A protein surface that mixes charged side chains with nonpolar ones poses a double problem: a binder must cover the nonpolar groups without stranding a charge away from water or a partner. Such a surface was presented by the sulfur carrier protein ThiS from a Nitrososphaeria archaeon, and the binder was a nanobody.

Target sequence: MTKVRTKYLAAMREFTEKPGEEIELPENATITTYIEEILKRYPEAKKYLLSNDGKLRDGINVAVNGDVVPRSRYEQTLLRDGDEVVIIPPIAGG

Starting nanobody: QVQLQESGGGLVQAGGSLRLSCAASGSVSSRAIMGWYRQAPGKQREFVAISYEKLLIYAGSVKGRFTISRDNAKNTVYLQMNSLEPEDTAVYYCNVLQDLEDYWGQGTQVTVSA

Backbone model:
Amino acid sequence: MTKVRTKYLAAMREFTEKPGEEIELPENATITTYIEEILKRYPEAKKYLLSNDGKLRDGINVAVNGDVVPRSRYEQTLLRDGDEVVIIPPIAGG
Amino acid sequence: QVQLQESGGGLVQAGGSLRLSCAASGSVSSRAIMGWYRQAPGKQREFVAISYEKLLIYAGSVKGRFTISRDNAKNTVYLQMNSLEPEDTAVYYCNVLQDLEDYWGQGTQVTVSA
Repeated sequence: MTKVRTKYLAAMREFTEKPGEEIELPENATITTYIEEILKRYPEAKKYLLSNDGKLRDGINVAVNGDVVPRSRYEQTLLRDGDEVVIIPPIAGG
Repeated sequence: QVQLQESGGGLVQAGGSLRLSCAASGSVSSRAIMGWYRQAPGKQREFVAISYEKLLIYAGSVKGRFTISRDNAKNTVYLQMNSLEPEDTAVYYCNVLQDLEDYWGQGTQVTVSA
């Protein structure tokens, strides 16, 4: 079991009604595993996170310990105990 | 324990500018998420801008008009609001998210007249 700390930003706070939580994931969990768990817990976030074809919306990113991970690596990026994982909303030219 | 105090709100005509400040007392990590939310009467509180690590994140409605900045040495976050519109009228709240705990200020009123 791998425990990660997630923090919820922007609309994710509305869907989850909390600032963050610890999430237990199976051993060898990846960023993809984390996204699937979030959608299982908060299905109302689906329209926010996924496009109509079921893929993660352009502009949605995931950061691990403050570093944004390239989408091509989500299925290979293993999460470790104590990692901080944050869904980043689209960056609007800031 | 973190306590937050906002300042800089007020009344301004459309097209004007205001700068909000939020000073945090207590221990605030450089990895804390600091930001601004706002709530208009009868509406849900909504995201405005967030500073997290090297990332600056804005709601689409304020992109290009608002700028968030952060001074970790002073534990202070700022919101520069330019080209204000009446729809920006709200109570603006400072937020710090650290160690899975929320800290909120009391809010500062921003009113934009036509």

All structures and effects on binding were computed, not measured, and reflect how a structure prediction model rated each interface. Residues are numbered sequentially along each chain, not by an antibody scheme. Each mutant was built from, and compared with, the best design at that point, called the template. The first template, the starting nanobody, could not be placed reliably on ThiS.

## Mutant 1

R31L + Y52R, in CDR1 and CDR2 respectively, was predicted to weaken binding. The pair removed a positive charge from one loop and put one in place of an aromatic ring in the other. Neither mutant nor template docked convincingly, so contacts could not explain the difference.

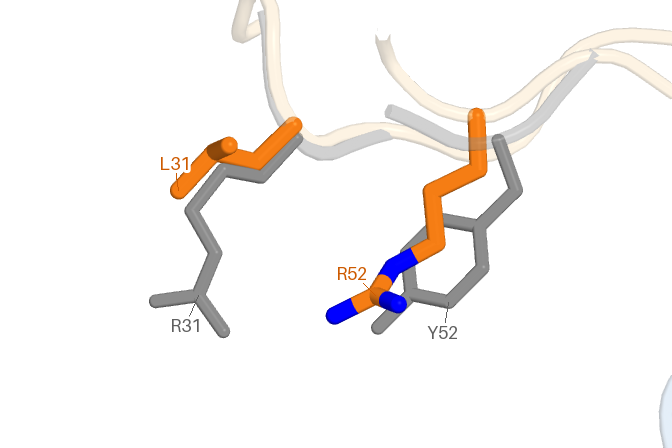
R31L and Y52R, with the old binder overlaid on the new pose, old side chains gray and new ones orange; target residues, blue elsewhere, are too distant to appear. Each close-up shows one of several predicted models, with close polar atoms joined by dashes; the description keeps to bonds found in a majority of the models.

## Mutant 2

With V28I + I33V in CDR1 and L97F in CDR3, the modelled interaction became much stronger. A defined pose emerged in which V33 lay against target K7 and L9, and F97 against target K7, P19 and G20. A flat ring suits such a patch, formed by a lysine's hydrocarbon stem, a proline and the exposed backbone of a glycine. I28 made no consistent contact, although the individual contributions could not be separated. This mutant became the template.

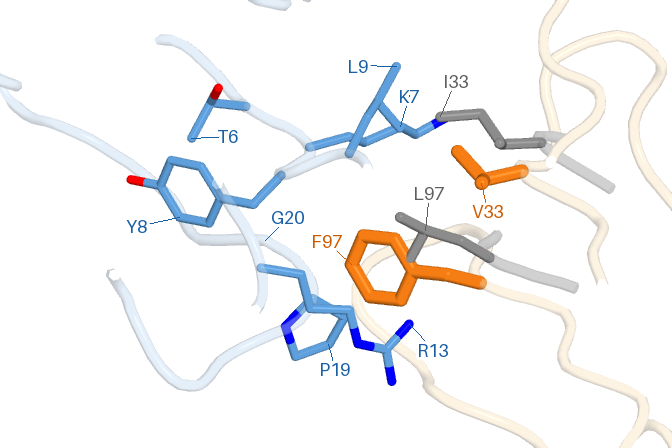
I33V and L97F, shown with target K7, L9, P19 and G20.

## Mutant 3

R31P + I57V, in CDR1 and CDR2, was far less likely to bind, by the model, and lost the defined pose. In the template, R31 had formed a salt bridge with target E84, hydrogen-bonded through its backbone to K7, and both touched N65 and hydrogen-bonded to its backbone. Proline has neither a charge nor an amide hydrogen to donate. Valine also shortened binder residue 57, which had rested against target P89.

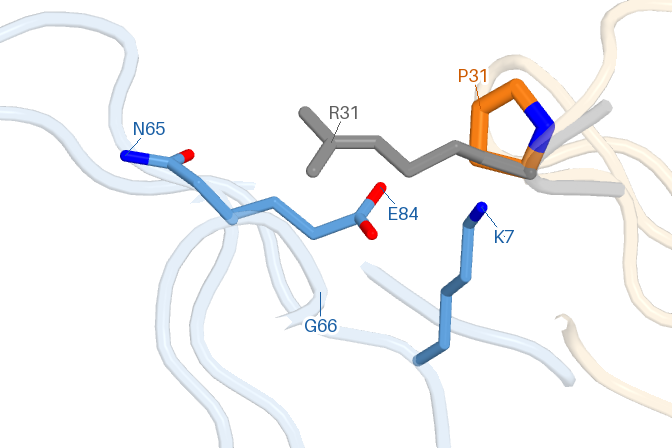
R31P, overlaid on the template's pose, with target K7, N65 and E84.

## Mutant 4

L56R + N95D, in CDR2 and CDR3, was predicted to be beneficial. Binder N95 had hydrogen-bonded to R13, on a target helix, and the similarly sized but negative aspartate turned this into a salt bridge. Residue 56 only grazed target I91, whether leucine or arginine. The new charge pair was therefore the likelier source of the gain, though it was not tested alone. Both mutations were carried into the new template.

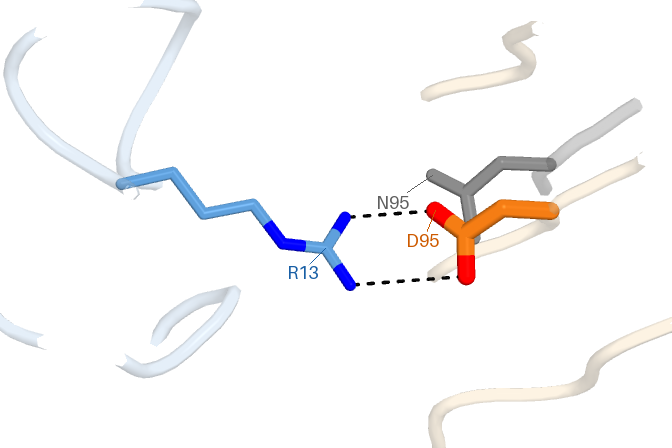
N95D beside target R13.

## Mutant 5

L55Y + D102K, in CDR2 and CDR3, was markedly inferior by the score. Y55 kept the leucine's contacts with target I88 and I91 and also reached V68. K102 still touched target P19, but the aspartate's salt bridge to R13 was gone. Reversing a charge beside that arginine probably outweighed any benefit of the larger ring.

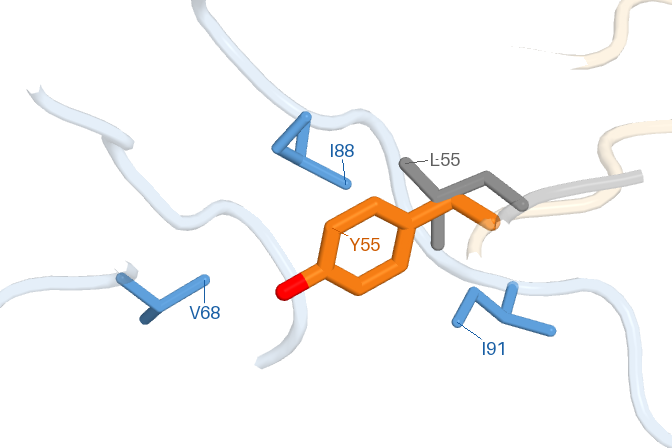
L55Y with target V68, I88 and I91.

## Mutant 6

For R31N in CDR1 + D102W in CDR3, the model predicted much weaker binding. No reliable pose remained. Neutral asparagine and bulky tryptophan could not reproduce the template's salt bridges to target E84 and R13, a plausible reason for the loss.

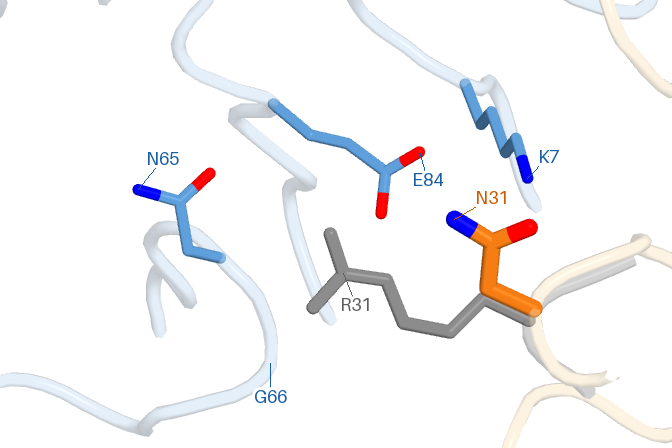
R31N with target K7, N65 and E84.

## Mutant 7

The CDR2 pair Y52G + L55Y was predicted to be strongly deleterious, and the mutant could not be placed with confidence. Binder Y52 had done two jobs, its ring covering target L9, V86 and I88 while its hydroxyl hydrogen-bonded to E84. Glycine could do neither. Since Y55 had been accommodated in mutant 5, the missing ring at 52 was the stronger suspect.

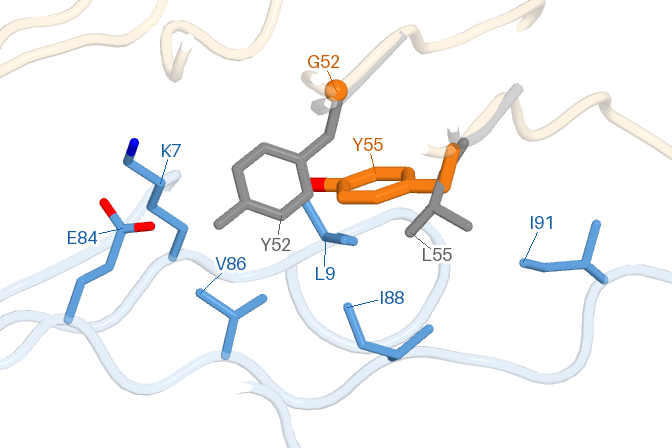
Y52G and L55Y, overlaid on the template's pose, with target L9, E84, V86, I88 and I91.

## Mutant 8

R31T in CDR1 + D95Q + F97E in CDR3 made the modelled interaction far weaker. The mutations removed the charges that had paired with target E84 and R13, and put a carboxylate where a ring had covered K7, P19 and G20. Any of these changes might have cost the nanobody its defined pose.

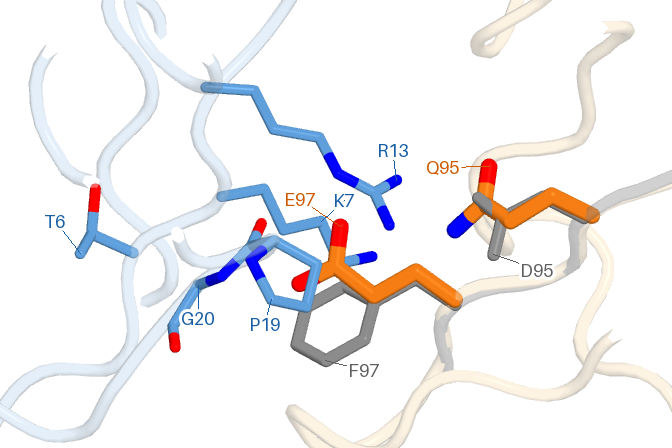
D95Q and F97E, overlaid on the template's pose, with target K7, R13, P19 and G20.

## Mutant 9

Y52I + L55G in CDR2 + F97Y in CDR3 left the nanobody much less likely to bind, by the model. Its position became uncertain. Isoleucine lacked the hydroxyl that had reached target E84, and glycine offered no side chain to I88 and I91. These losses obscured any effect of adding a hydroxyl to the ring at 97.

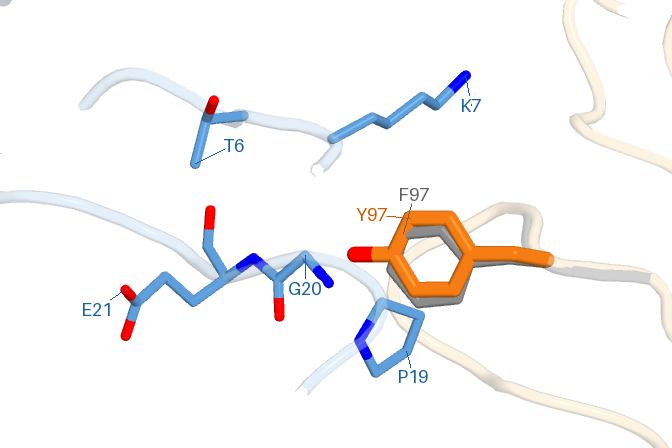
F97Y, overlaid on the template's pose, with target K7, P19 and G20.

## Mutant 10

R31I + L55V, in CDR1 and CDR2, was predicted to weaken binding greatly. I31 kept the backbone hydrogen bond to target K7 but lost the contacts with N65 and E84. The shorter V55 reached target I88 but no longer I91. Both positions thus appeared to depend on side-chain reach, and 31 on charge as well.

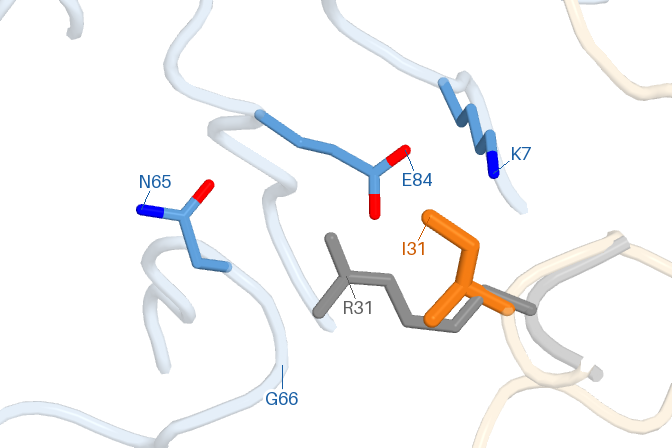
R31I with target K7, N65 and E84.

## Mutant 11

By the score, Y52S + R56S in CDR2 + F97Y in CDR3 was far inferior. No dependable pose was found. Serine retained a hydroxyl at 52, but on a stub probably too short to reach target E84 or cover L9, V86 and I88. R56 had had little contact to lose, and F97Y again could not be judged separately.

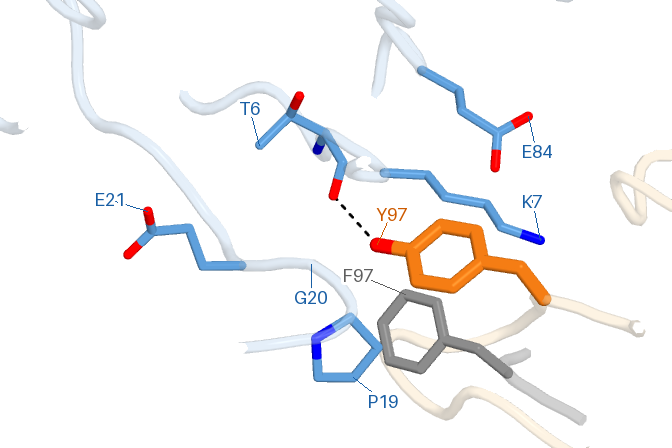
F97Y with target K7, P19, G20 and E21.

## Mutant 12

A32V in CDR1 + Y52F + R56L in CDR2 sharply weakened the modelled interaction. F52 touched target K7 and V86, but lost L9, I88 and the hydrogen bond to E84. Residues 32 and 56 lost their marginal contacts with K7 and I91. Elsewhere, binder Y37 settled against target R13, but L55 left I91 and R31 came close to the like charge of K7. The tyrosine hydroxyl may have helped to position this whole region.

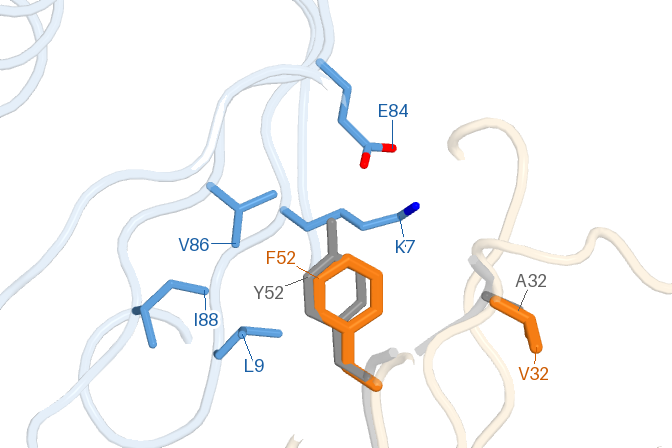
Y52F and A32V with target K7, L9, E84, V86 and I88.

## Mutant 13

A large drop in predicted binding followed R31G in CDR1 + D102S in CDR3. G31 retained only the backbone hydrogen bond to target K7, and S102 gave up P19 and offered R13 a hydrogen bond instead of a salt bridge. The pose shifted, detaching binder D99 and L100 from target R5. The original charges seemed to steady contacts beyond their own.

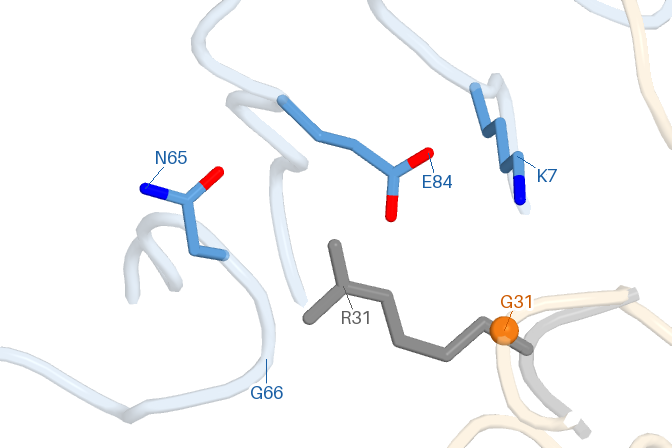
R31G with target K7, N65 and E84.

## Mutant 14

R31K + I57A, in CDR1 and CDR2, was predicted to be highly deleterious. K31 kept the backbone bond to target K7 and hydrogen-bonded to the backbone of N65, yet formed no salt bridge with E84. Charge alone evidently did not reproduce the contacts of arginine's longer, forked side chain. Alanine at 57 also gave up target L9 and P89, so either change could have been responsible.

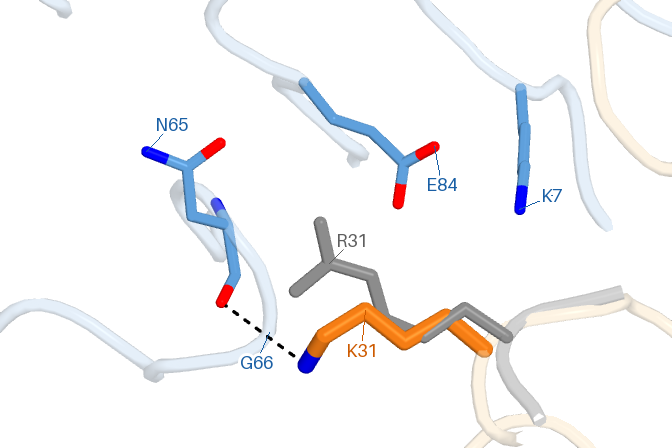
R31K with target K7, N65 and E84.

## Mutant 15

The CDR3 pair D95N + D102E was much less likely to bind, by the model. N95 reverted to a hydrogen bond with target R13, while E102 preserved both the salt bridge to R13 and the contact with P19. Binder Y37 also came to rest against R13. The result agreed with mutant 4 in favoring a charge at 95, but the contacts did not fully explain so large a drop.

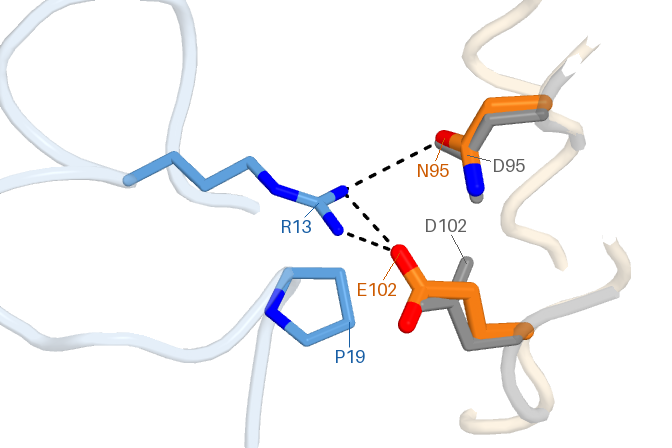
D95N and D102E with target R13 and P19.

## Mutant 16

With Y52S in CDR2 + F97L + D102W in CDR3, predicted binding fell steeply. The nanobody again lacked a settled pose. It had lost the ring over target L9, V86 and I88, the ring over K7, P19 and G20, and a charge facing R13, too many changes to apportion the effect.

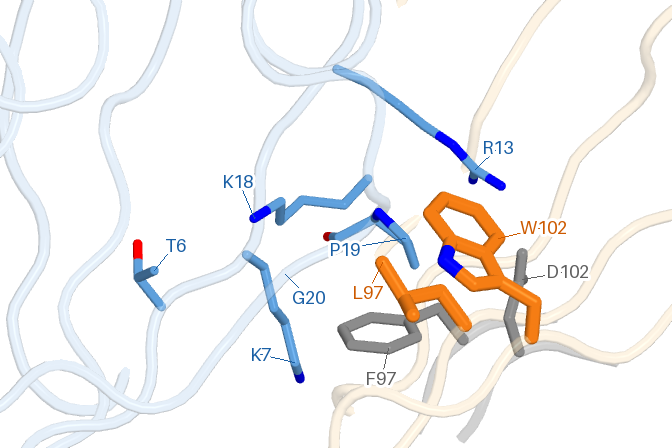
F97L and D102W, overlaid on the template's pose, with target K7, R13, P19 and G20.

## Mutant 17

Y52I + F97I, in CDR2 and CDR3, scored far below the template and yielded no trustworthy pose. Both positions remained hydrophobic, but branched chains replaced the flat rings that had lain over target V86 and P19. Shape, and perhaps the hydrogen bond from 52 to target E84, appeared to matter beyond hydrophobicity.

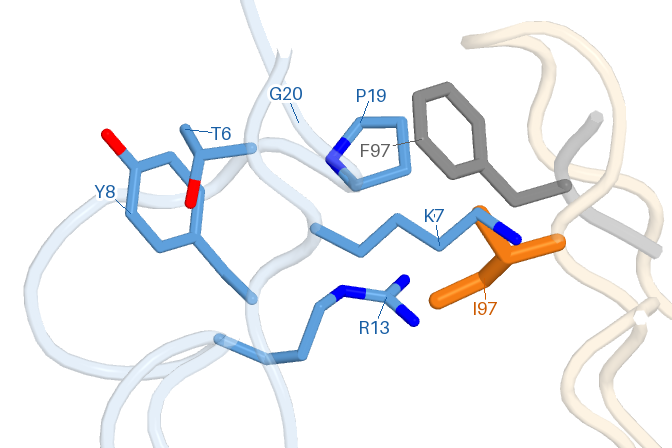
F97I with target K7, P19 and G20.

## Mutant 18

R31H + L55R, in CDR1 and CDR2, was predicted to weaken binding substantially. The short, mostly neutral histidine kept only the backbone bond to target K7. R55 touched target I88 but not I91, and brought a charge to a nonpolar patch. The pose moved, breaking the salt bridge between binder D99 and target R5.

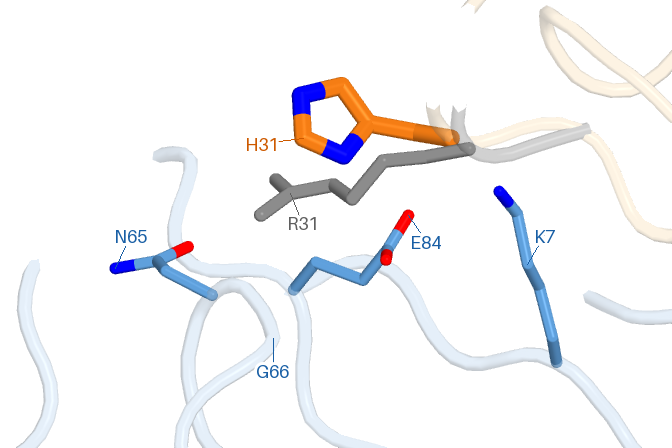
R31H with target K7, N65 and E84.

## What the site favored

The best design overall was mutant 4, carrying V28I + I33V + L56R + N95D + L97F. It was far superior to the start by the score, although its interface was predicted with only moderate confidence.

Final nanobody: QVQLQESGGGLVQAGGSLRLSCAASGSISSRAVMGWYRQAPGKQREFVAISYEKLRIYAGSVKGRFTISRDNAKNTVYLQMNSLEPEDTAVYYCDVFQDLEDYWGQGTQVTVSA

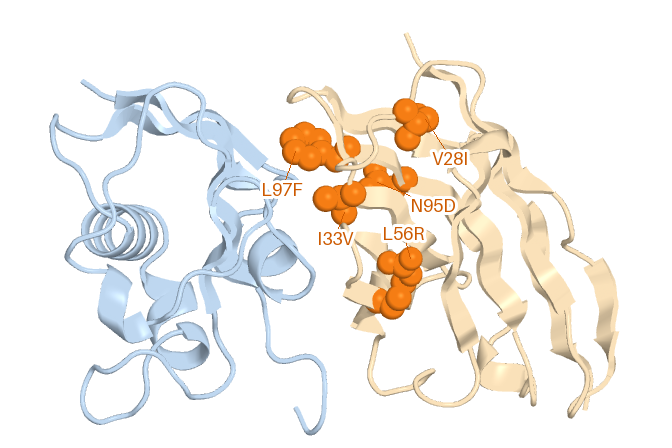
The final complex, with ThiS pale blue, the nanobody pale orange and the mutated side chains as orange spheres.

The predictions favored nonpolar cover bordered by matched charges. Binder F97 covered target K7, P19 and G20, while Y52 covered L9, V86 and I88 and hydrogen-bonded to E84. Aliphatic V33, I50, L55 and I57 filled in around target L9, I88, P89 and I91, and framework F47 met A10. Among the charges, the model preferred arginine at 31 for target E84, and aspartates at 95 and 102 for R13, which also hydrogen-bonded to framework Y37. Binder D99 and L100 engaged target R5, while E53, near the like charge of E84, was an untested possible liability.

Because mutations were always combined, these preferences remain inferences. Taken together, the predictions argued against replacing R31, exchanging the rings at 52 and 97, shortening the side chains at 55 and 57, and neutralizing or reversing the negative charges facing target R13.